Side-chain swaps in a minibinder for an Oscillospiraceae thioesterase

The target is a thioesterase superfamily protein from Oscillospiraceae.

Target sequence: MFKTKITVRYCEVDSMGVVHHSRYFPWFEVGRTEFFKTSGMSYREVEENDVLLPLLDCYCKFIKGAKYQDDVWIEVNLKKLGVAKCVFEYNVIRDDGELLATGYTTHGFTDRKFKPLNLLKKYPEIYACIKNLQSFNNEA

Starting binder: GKDKELFRIGDELESEGITLEDADKLEERMLEMIREADDLSPEEKEEEKDRYRDFLEEIREWKRENQ

Modelled complex:
């Protein structure tokens, strides 16, 4: 899986030194943003073509807490690609190999009015770039 | 709403186990949505019909590839 490293910062922990659960979705976003660049287009480039990827749904299962100064890896994969939405999946893994969390995010393909698009029909080159993300698992 | 329904239709075409009967139902629903769009304002009508036609064409292509 594609992976991005994050070092837990002091502002991300609660009074017990444990990462607040709200930080996991920003971490997913960091991983997803870096992963998306490997498609050949950034999120910015997609948006410049009047295609938005709004979040439709998200989920995180908290398995074990991360602590201040832990180094964690955000693993990201494109689990599902449809013509109108896609699903990314995530693992949060500490440097020692411990699984800390898992989750997914679901994103729609919309115009600037947030109306659903058939991306394959309307923007086939963007769809092809996103589809390239599905082949990454064979080389990680 | 219709937006959520469009997201769902895209999903169903990619699902395992989808049948030609399922695709026929999706096609029928898209044709109904296109007809219902005639009730929208003149500004919205053609834009929504074009949007729905993209999904309808996707369903019809799936059916051609899977019959």
């Amino acid at each position: 899986m594609f992976k991005t490293k994050i070092t837990v910062r002091y502002c991300e922990v609660d009074s017990m030194g444990v990462v607040h659960h709200s930080r996991y979705f920003p971490w997913f976003e960091v991983g997803r943003t870096e992963f998306f660049k490997t498609s050949g287009m950034s999120y910015r480039e997609v948006e410049e073509n009047d295609v938005l990827l709004p979040l439709l749904d998200c989920y995180c299962k908290f398995i074990k807490g991360a602590k201040y100064q832990d180094d964690v890896w955000i693993e990201v994969n494109l689990k599902k690609l449809g013509v109108a939405k896609c699903v990314f999946e995530y693992n949060v893994i500490r440097d020692d190999g411990e699984l800390l969390a898992t989750g997914y995010t679901t994103h729609g393909f919309t115009d600037r009015k947030f109306k659903p698009l058939n991306l394959l029909k309307k923007y086939p080159e963007i769809y092809a770039c996103i589809k390239n993300l599905q082949s990454f698992n064979n080389e990680a | 709403g219709k937006d959520k329904e469009l997201f769902r239709i895209g999903d169903e075409l990619e699902s395992e186990g989808i049948t030609l009967e399922d695709a026929d139902k999706l096609e029928e629903r898209m044709l109904e949505m296109i007809r219902e769009a005639d009730d929208l304002s003149p500004e919205e009508k053609e834009e929504e019909k074009d949007r729905y036609r993209d999904f309808l064409e996707e369903i019809r292509e799936w059916k051609r590839e899977n019959q």

Every structure and binding effect described here is computed rather than measured.

True or false: E47R with F55I would boost predicted affinity. The binder's Glu47 forms a salt bridge with target Lys113 near target Asp111, and its Phe55 rests against target Ala84, Leu117 and Asn118. False; predicted affinity drops sharply. The model cannot place this design reliably, so any explanation is tentative: arginine may repel Lys113, and isoleucine may not fill the ring's space.

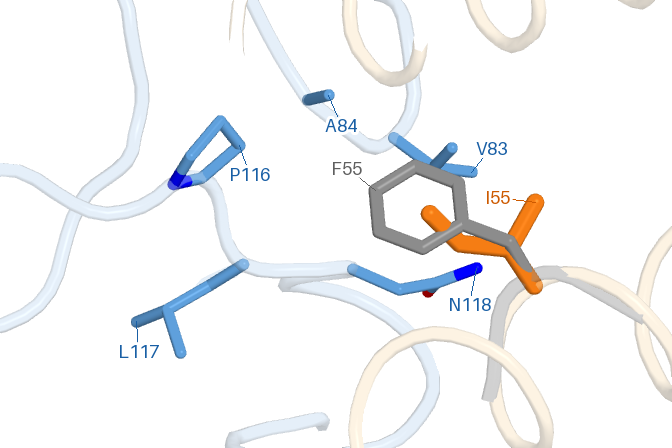
F55I, overlaid on the earlier pose, near target Ala84, Leu117 and Asn118, with the old side chain gray, the new one orange and target residues blue. In every panel, a dashed line is a polar contact in that particular model; only those that persist from model to model count as bonds in the text.

Would F7N and E14D strengthen the starting binder's modelled grip? Phe7 lies against target Leu56, Ala84, Lys85, Gly108, Thr110 and Pro116, while Glu14 grazes target Leu81 and Gly82. No, the predicted grip weakens. Asp14 gains a hydrogen bond to the backbone of target Val83, but Asn7 only brushes Pro116. A small polar group probably leaves this largely nonpolar patch uncovered.

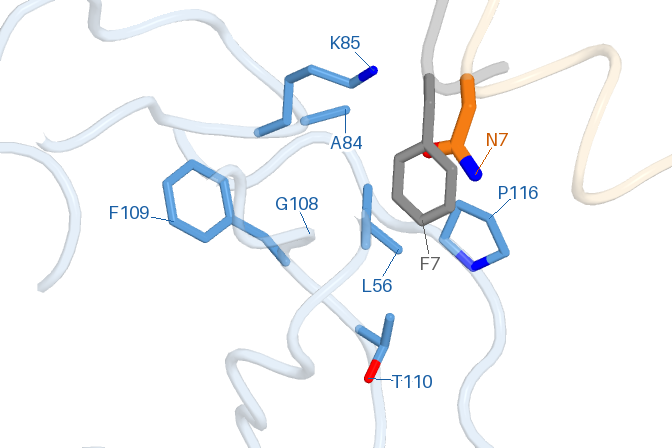
F7N near target Leu56, Ala84, Lys85 and Pro116.

Would K4A with E61D count as affinity-maturing? The binder's Lys4 has no lasting target contact, and its Glu61 pairs with target Lys121. Yes, predicted affinity improves, and both swaps are kept. Ala4 stays clear of the target, Asp61 preserves the salt bridge, and binder Phe55 now also reaches target Pro116. These contacts do not clearly explain the gain.

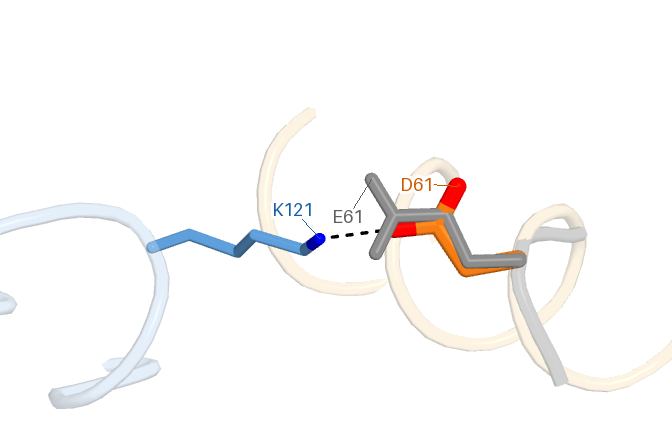
E61D beside target Lys121.

What would you expect from adding G10M and K25R? The binder's Gly10 scarcely meets target Val83, and its Lys25 makes no steady contact. Expect stronger binding, according to the model; this becomes the best design so far. Met10 settles against Val83, while Arg25 remains off the interface. New hydrophobic contact plausibly outweighs some salt bridges lost elsewhere, though neither swap is tried alone.

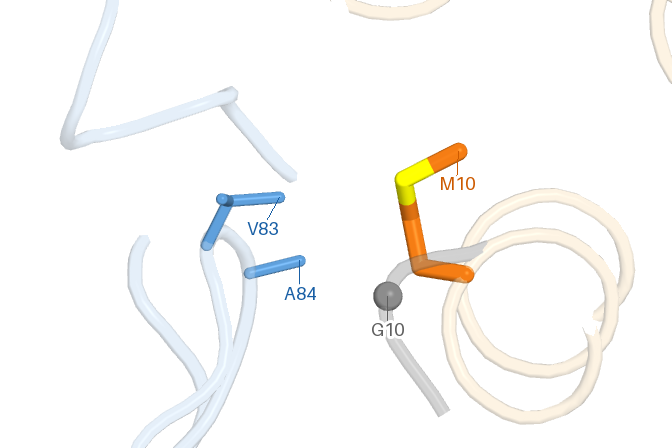
G10M beside target Val83 and Ala84.

True or false: E14M with E57N would raise predicted affinity. In the best design so far, Glu14 touches target Gly82 and hydrogen-bonds to the Val83 backbone, while Glu57 leans on target Lys121. False; predicted affinity goes down. Met14 loses contact and Asn57 hardly reaches Lys121. Methionine is a poor hydrogen-bond acceptor, and the shorter, neutral asparagine probably suits lysine less well.

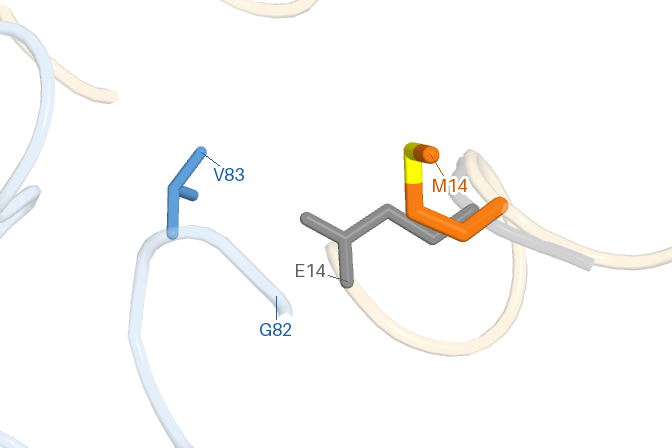
E14M near target Gly82 and Val83.

Would F7Y and E58L tighten the modelled grip? The binder's Phe7 covers the patch around target Leu56, and its Glu58 touches target Val83, hydrogen-bonds to Asn118 and pairs with Lys121. No, the predicted grip is far weaker. Tyr7 keeps the ring's contacts, but Leu58 retains only Val83, and binder Asp61 also loses its bridge to Lys121. The missing carboxylate at 58 is the likelier cause.

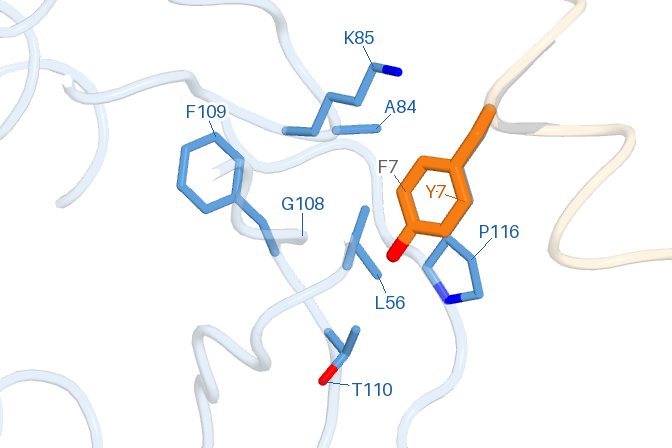
F7Y among target Leu56, Ala84, Lys85, Gly108 and Pro116.

Would E48D with D54E mature the binder's affinity? Its Glu48 skims target Lys115, while its Asp54 has a backbone hydrogen bond with target Asn118 and rests against Lys121. No, predicted affinity erodes badly. Asp48 loses touch, whereas Glu54 keeps its partners and adds target Lys122. Both swaps preserve charge, and the contacts do not account for so large a drop.

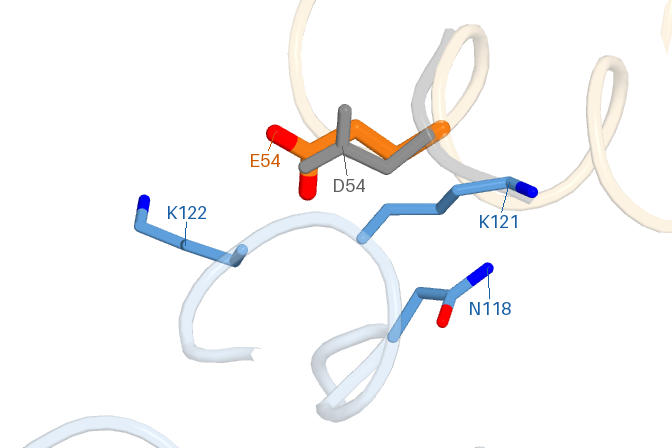
D54E near target Asn118, Lys121 and Lys122.

What would you expect from R51V and F55L? The binder's Arg51 lies along target Lys115 and Pro116, hydrogen-bonding to the latter's backbone, and its Phe55 contacts target Ala84, Pro116, Leu117 and Asn118. Expect much weaker predicted binding. Val51 only grazes Pro116, Leu55 holds no steady contact, and binder Asp54 loses its hydrogen bond. Both replacements are hydrophobic but probably too small to reach this loop.

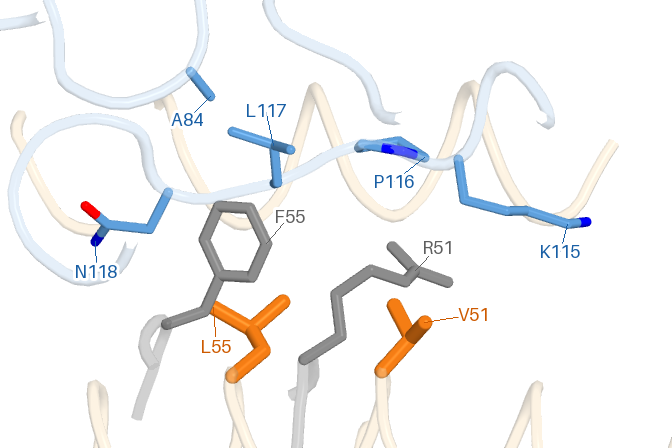
R51V and F55L near target Ala84 and the stretch from Lys115 to Asn118.

True or false: D11E with E14R would boost predicted affinity. The binder's Asp11 pairs with target Lys85, and its Glu14 engages target Gly82 and the Val83 backbone. False; predicted affinity falls steeply. Glu11 keeps the salt bridge, but Arg14 loses contact, and binder Glu58 no longer pairs with target Lys121. Arginine donates hydrogen bonds, so it probably cannot replace an acceptor facing the backbone.

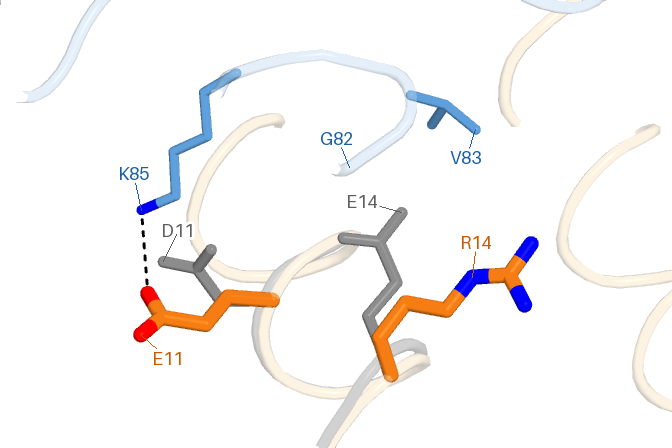
D11E and E14R near target Gly82, Val83 and Lys85.

Would E14I and R51L strengthen the modelled grip? The binder's Glu14 and Arg51 hydrogen-bond to the target backbone at Val83 and Pro116, respectively. No, predicted binding weakens greatly, and no dependable bound arrangement emerges. Neither new side chain can form hydrogen bonds, so the design may lose anchors on both of its contacting helices.

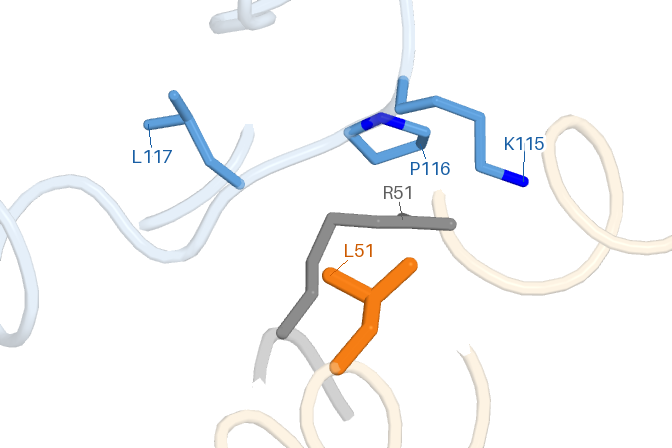
R51L near target Lys115, Pro116 and Leu117.

Would D3K with F55Q be an affinity-maturing change? The binder's Asp3 pairs with target Lys115 and touches Pro116, while its Phe55 sits against target Ala84 and the Pro116 to Asn118 stretch. No, predicted affinity erodes severely, and the binder's placement becomes uncertain. Lys3 would put a positive charge beside Lys115, and glutamine would remove a broad nonpolar face; either could be responsible.

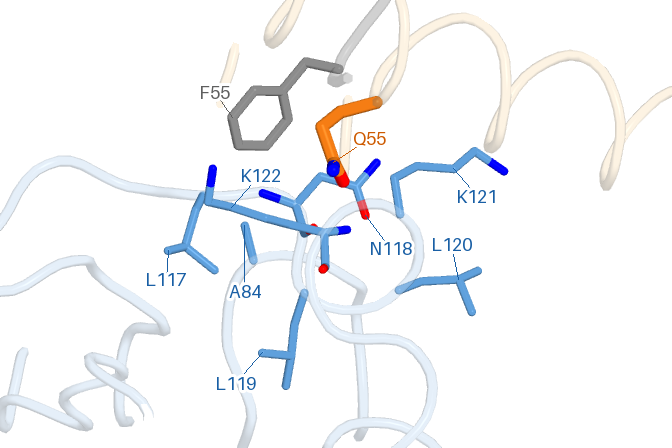
F55Q, overlaid on the earlier pose, near target Ala84, Leu117 and Asn118.

What would you expect from D11Q and E48Y? The binder's Asp11 forms a salt bridge with target Lys85, and its Glu48 is at the fringe of target Lys115. Expect far weaker binding in the model. Gln11 touches and hydrogen-bonds to Lys85, Tyr48 remains marginal, and binder Glu47 loses its bridge to target Lys113. Removing acids near these lysines may cost more than neutral contacts repay.

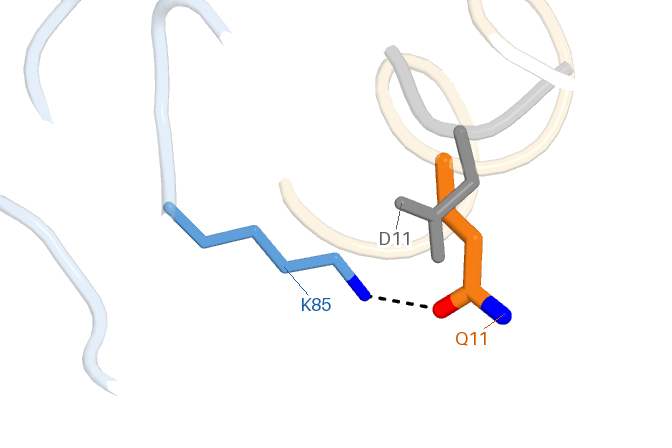
D11Q beside target Lys85.

True or false: E48D with R51G would increase predicted affinity. The binder's Glu48 brushes target Lys115, and its Arg51 contacts Lys115 and Pro116, including the backbone hydrogen bond. False; predicted affinity plunges. Asp48 still brushes Lys115, but Gly51 makes no lasting contact. Relieving the like-charge pairing of Arg51 and Lys115 apparently does not make up for the lost contacts, and glycine may also loosen the helix.

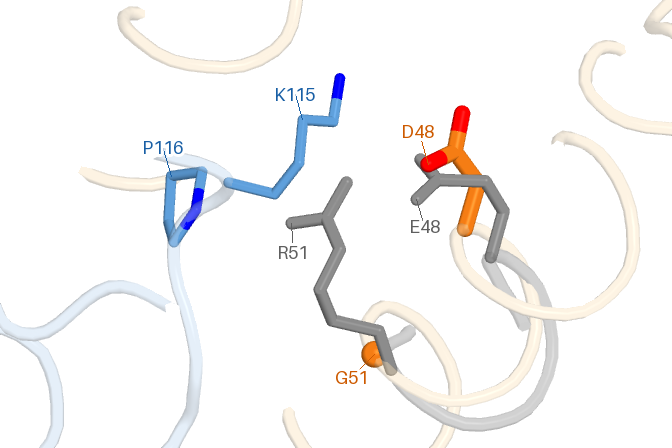
R51G and E48D near target Lys115 and Pro116.

Would F7Y and E47Y strengthen the modelled grip? The binder's Phe7 covers the target's Leu56 patch, while its Glu47 pairs with target Lys113 but sits near the like charge of Asp111. Yes, predicted binding strengthens, making this the best design so far. Tyr7 preserves the ring's contacts. Tyr47 hydrogen-bonds to Asp111 and lies against Lys113 and Lys115, and binder Asp50 gains a bridge to target Lys122. Trading repulsion for a hydrogen bond plausibly helps, though the swaps are not separated. The result also points to E58L in the earlier F7Y design's decline.

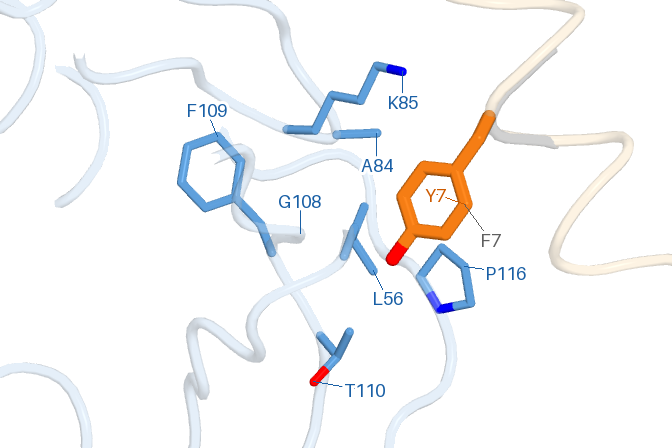
F7Y among target Leu56, Ala84, Lys85, Gly108 and Pro116.

Would D3W with M10I mature affinity? The binder's Asp3 touches target Lys115 and Pro116, forming a salt bridge with the lysine, and its Met10 rests against target Val83. No, predicted affinity erodes sharply. Trp3 touches the same residues without the salt bridge, and Ile10 only skims Val83 and Ala84. Bulk probably cannot replace charge at 3, and branched isoleucine may lack methionine's reach.

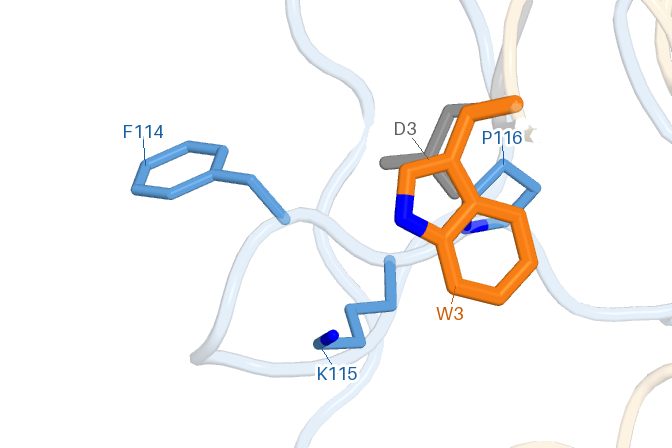
D3W near target Phe114, Lys115 and Pro116.

What would you expect from D11V and E58R? The binder's Asp11 pairs with target Lys85, and its Glu58 engages target Val83, Asn118 and Lys121. Expect much weaker predicted binding, with no trustworthy model of the complex. The swaps remove acids facing lysines, and Arg58 may also repel Lys121.

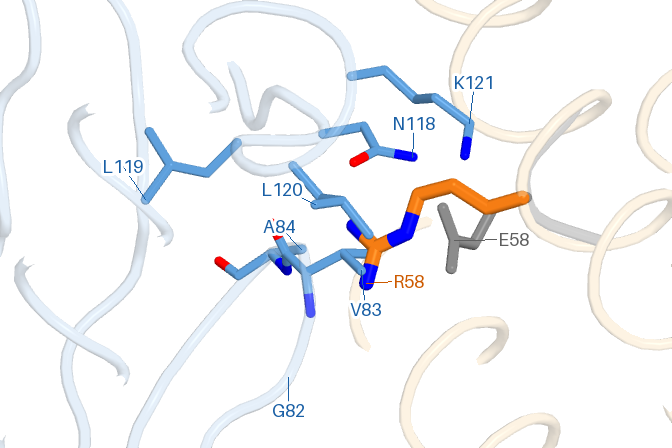
E58R, overlaid on the earlier pose, near target Val83, Asn118 and Lys121.

The best design overall carries K4A, F7Y, G10M, K25R, E47Y and E61D. It is predicted to bind far better than the starting binder, and its interface is modelled with confidence.

Final binder: GKDAELYRIMDELESEGITLEDADRLEERMLEMIREADDLSPEEKEYEKDRYRDFLEEIRDWKRENQ

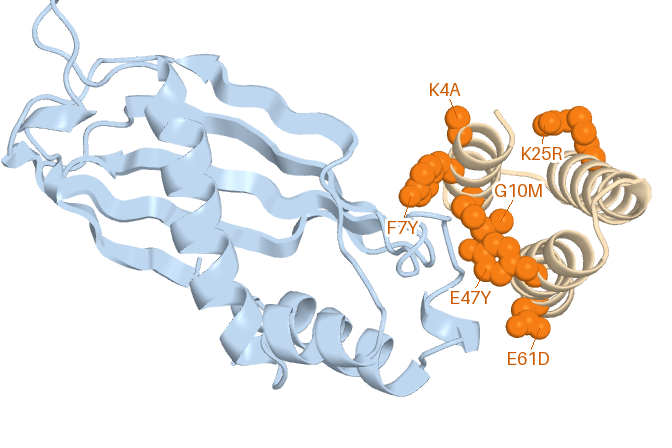
The final complex, with the target pale blue, the binder pale orange and side chains that differ from the start as orange spheres.

The predictions favor an interface carried by the binder's first and third helices. At its center they favor aromatic rings: tyrosine or phenylalanine at 7, over target Leu56, Ala84 and Pro116, and phenylalanine at 55, against the Pro116 to Asn118 loop. Methionine at 10 reaches target Val83, and tyrosine at 47 suits target Asp111 and the nearby lysines.

Around that center, the predictions favor acids facing the target's lysines: binder Asp3 for Lys115, Asp11 for Lys85, and Glu58 and Asp61 for Lys121, with Asp54 and Glu57 alongside. Binder Glu14 and Arg51 supply hydrogen bonds to the target backbone.

They argue against shrinking the rings, neutralizing or reversing those acids, and removing the hydrogen-bonding groups at 14 and 51. Even charge-preserving swaps can accompany a large predicted loss. Because the swaps come in pairs, each preference is an inference, best supported where several designs agree, as at 14, 51 and 55.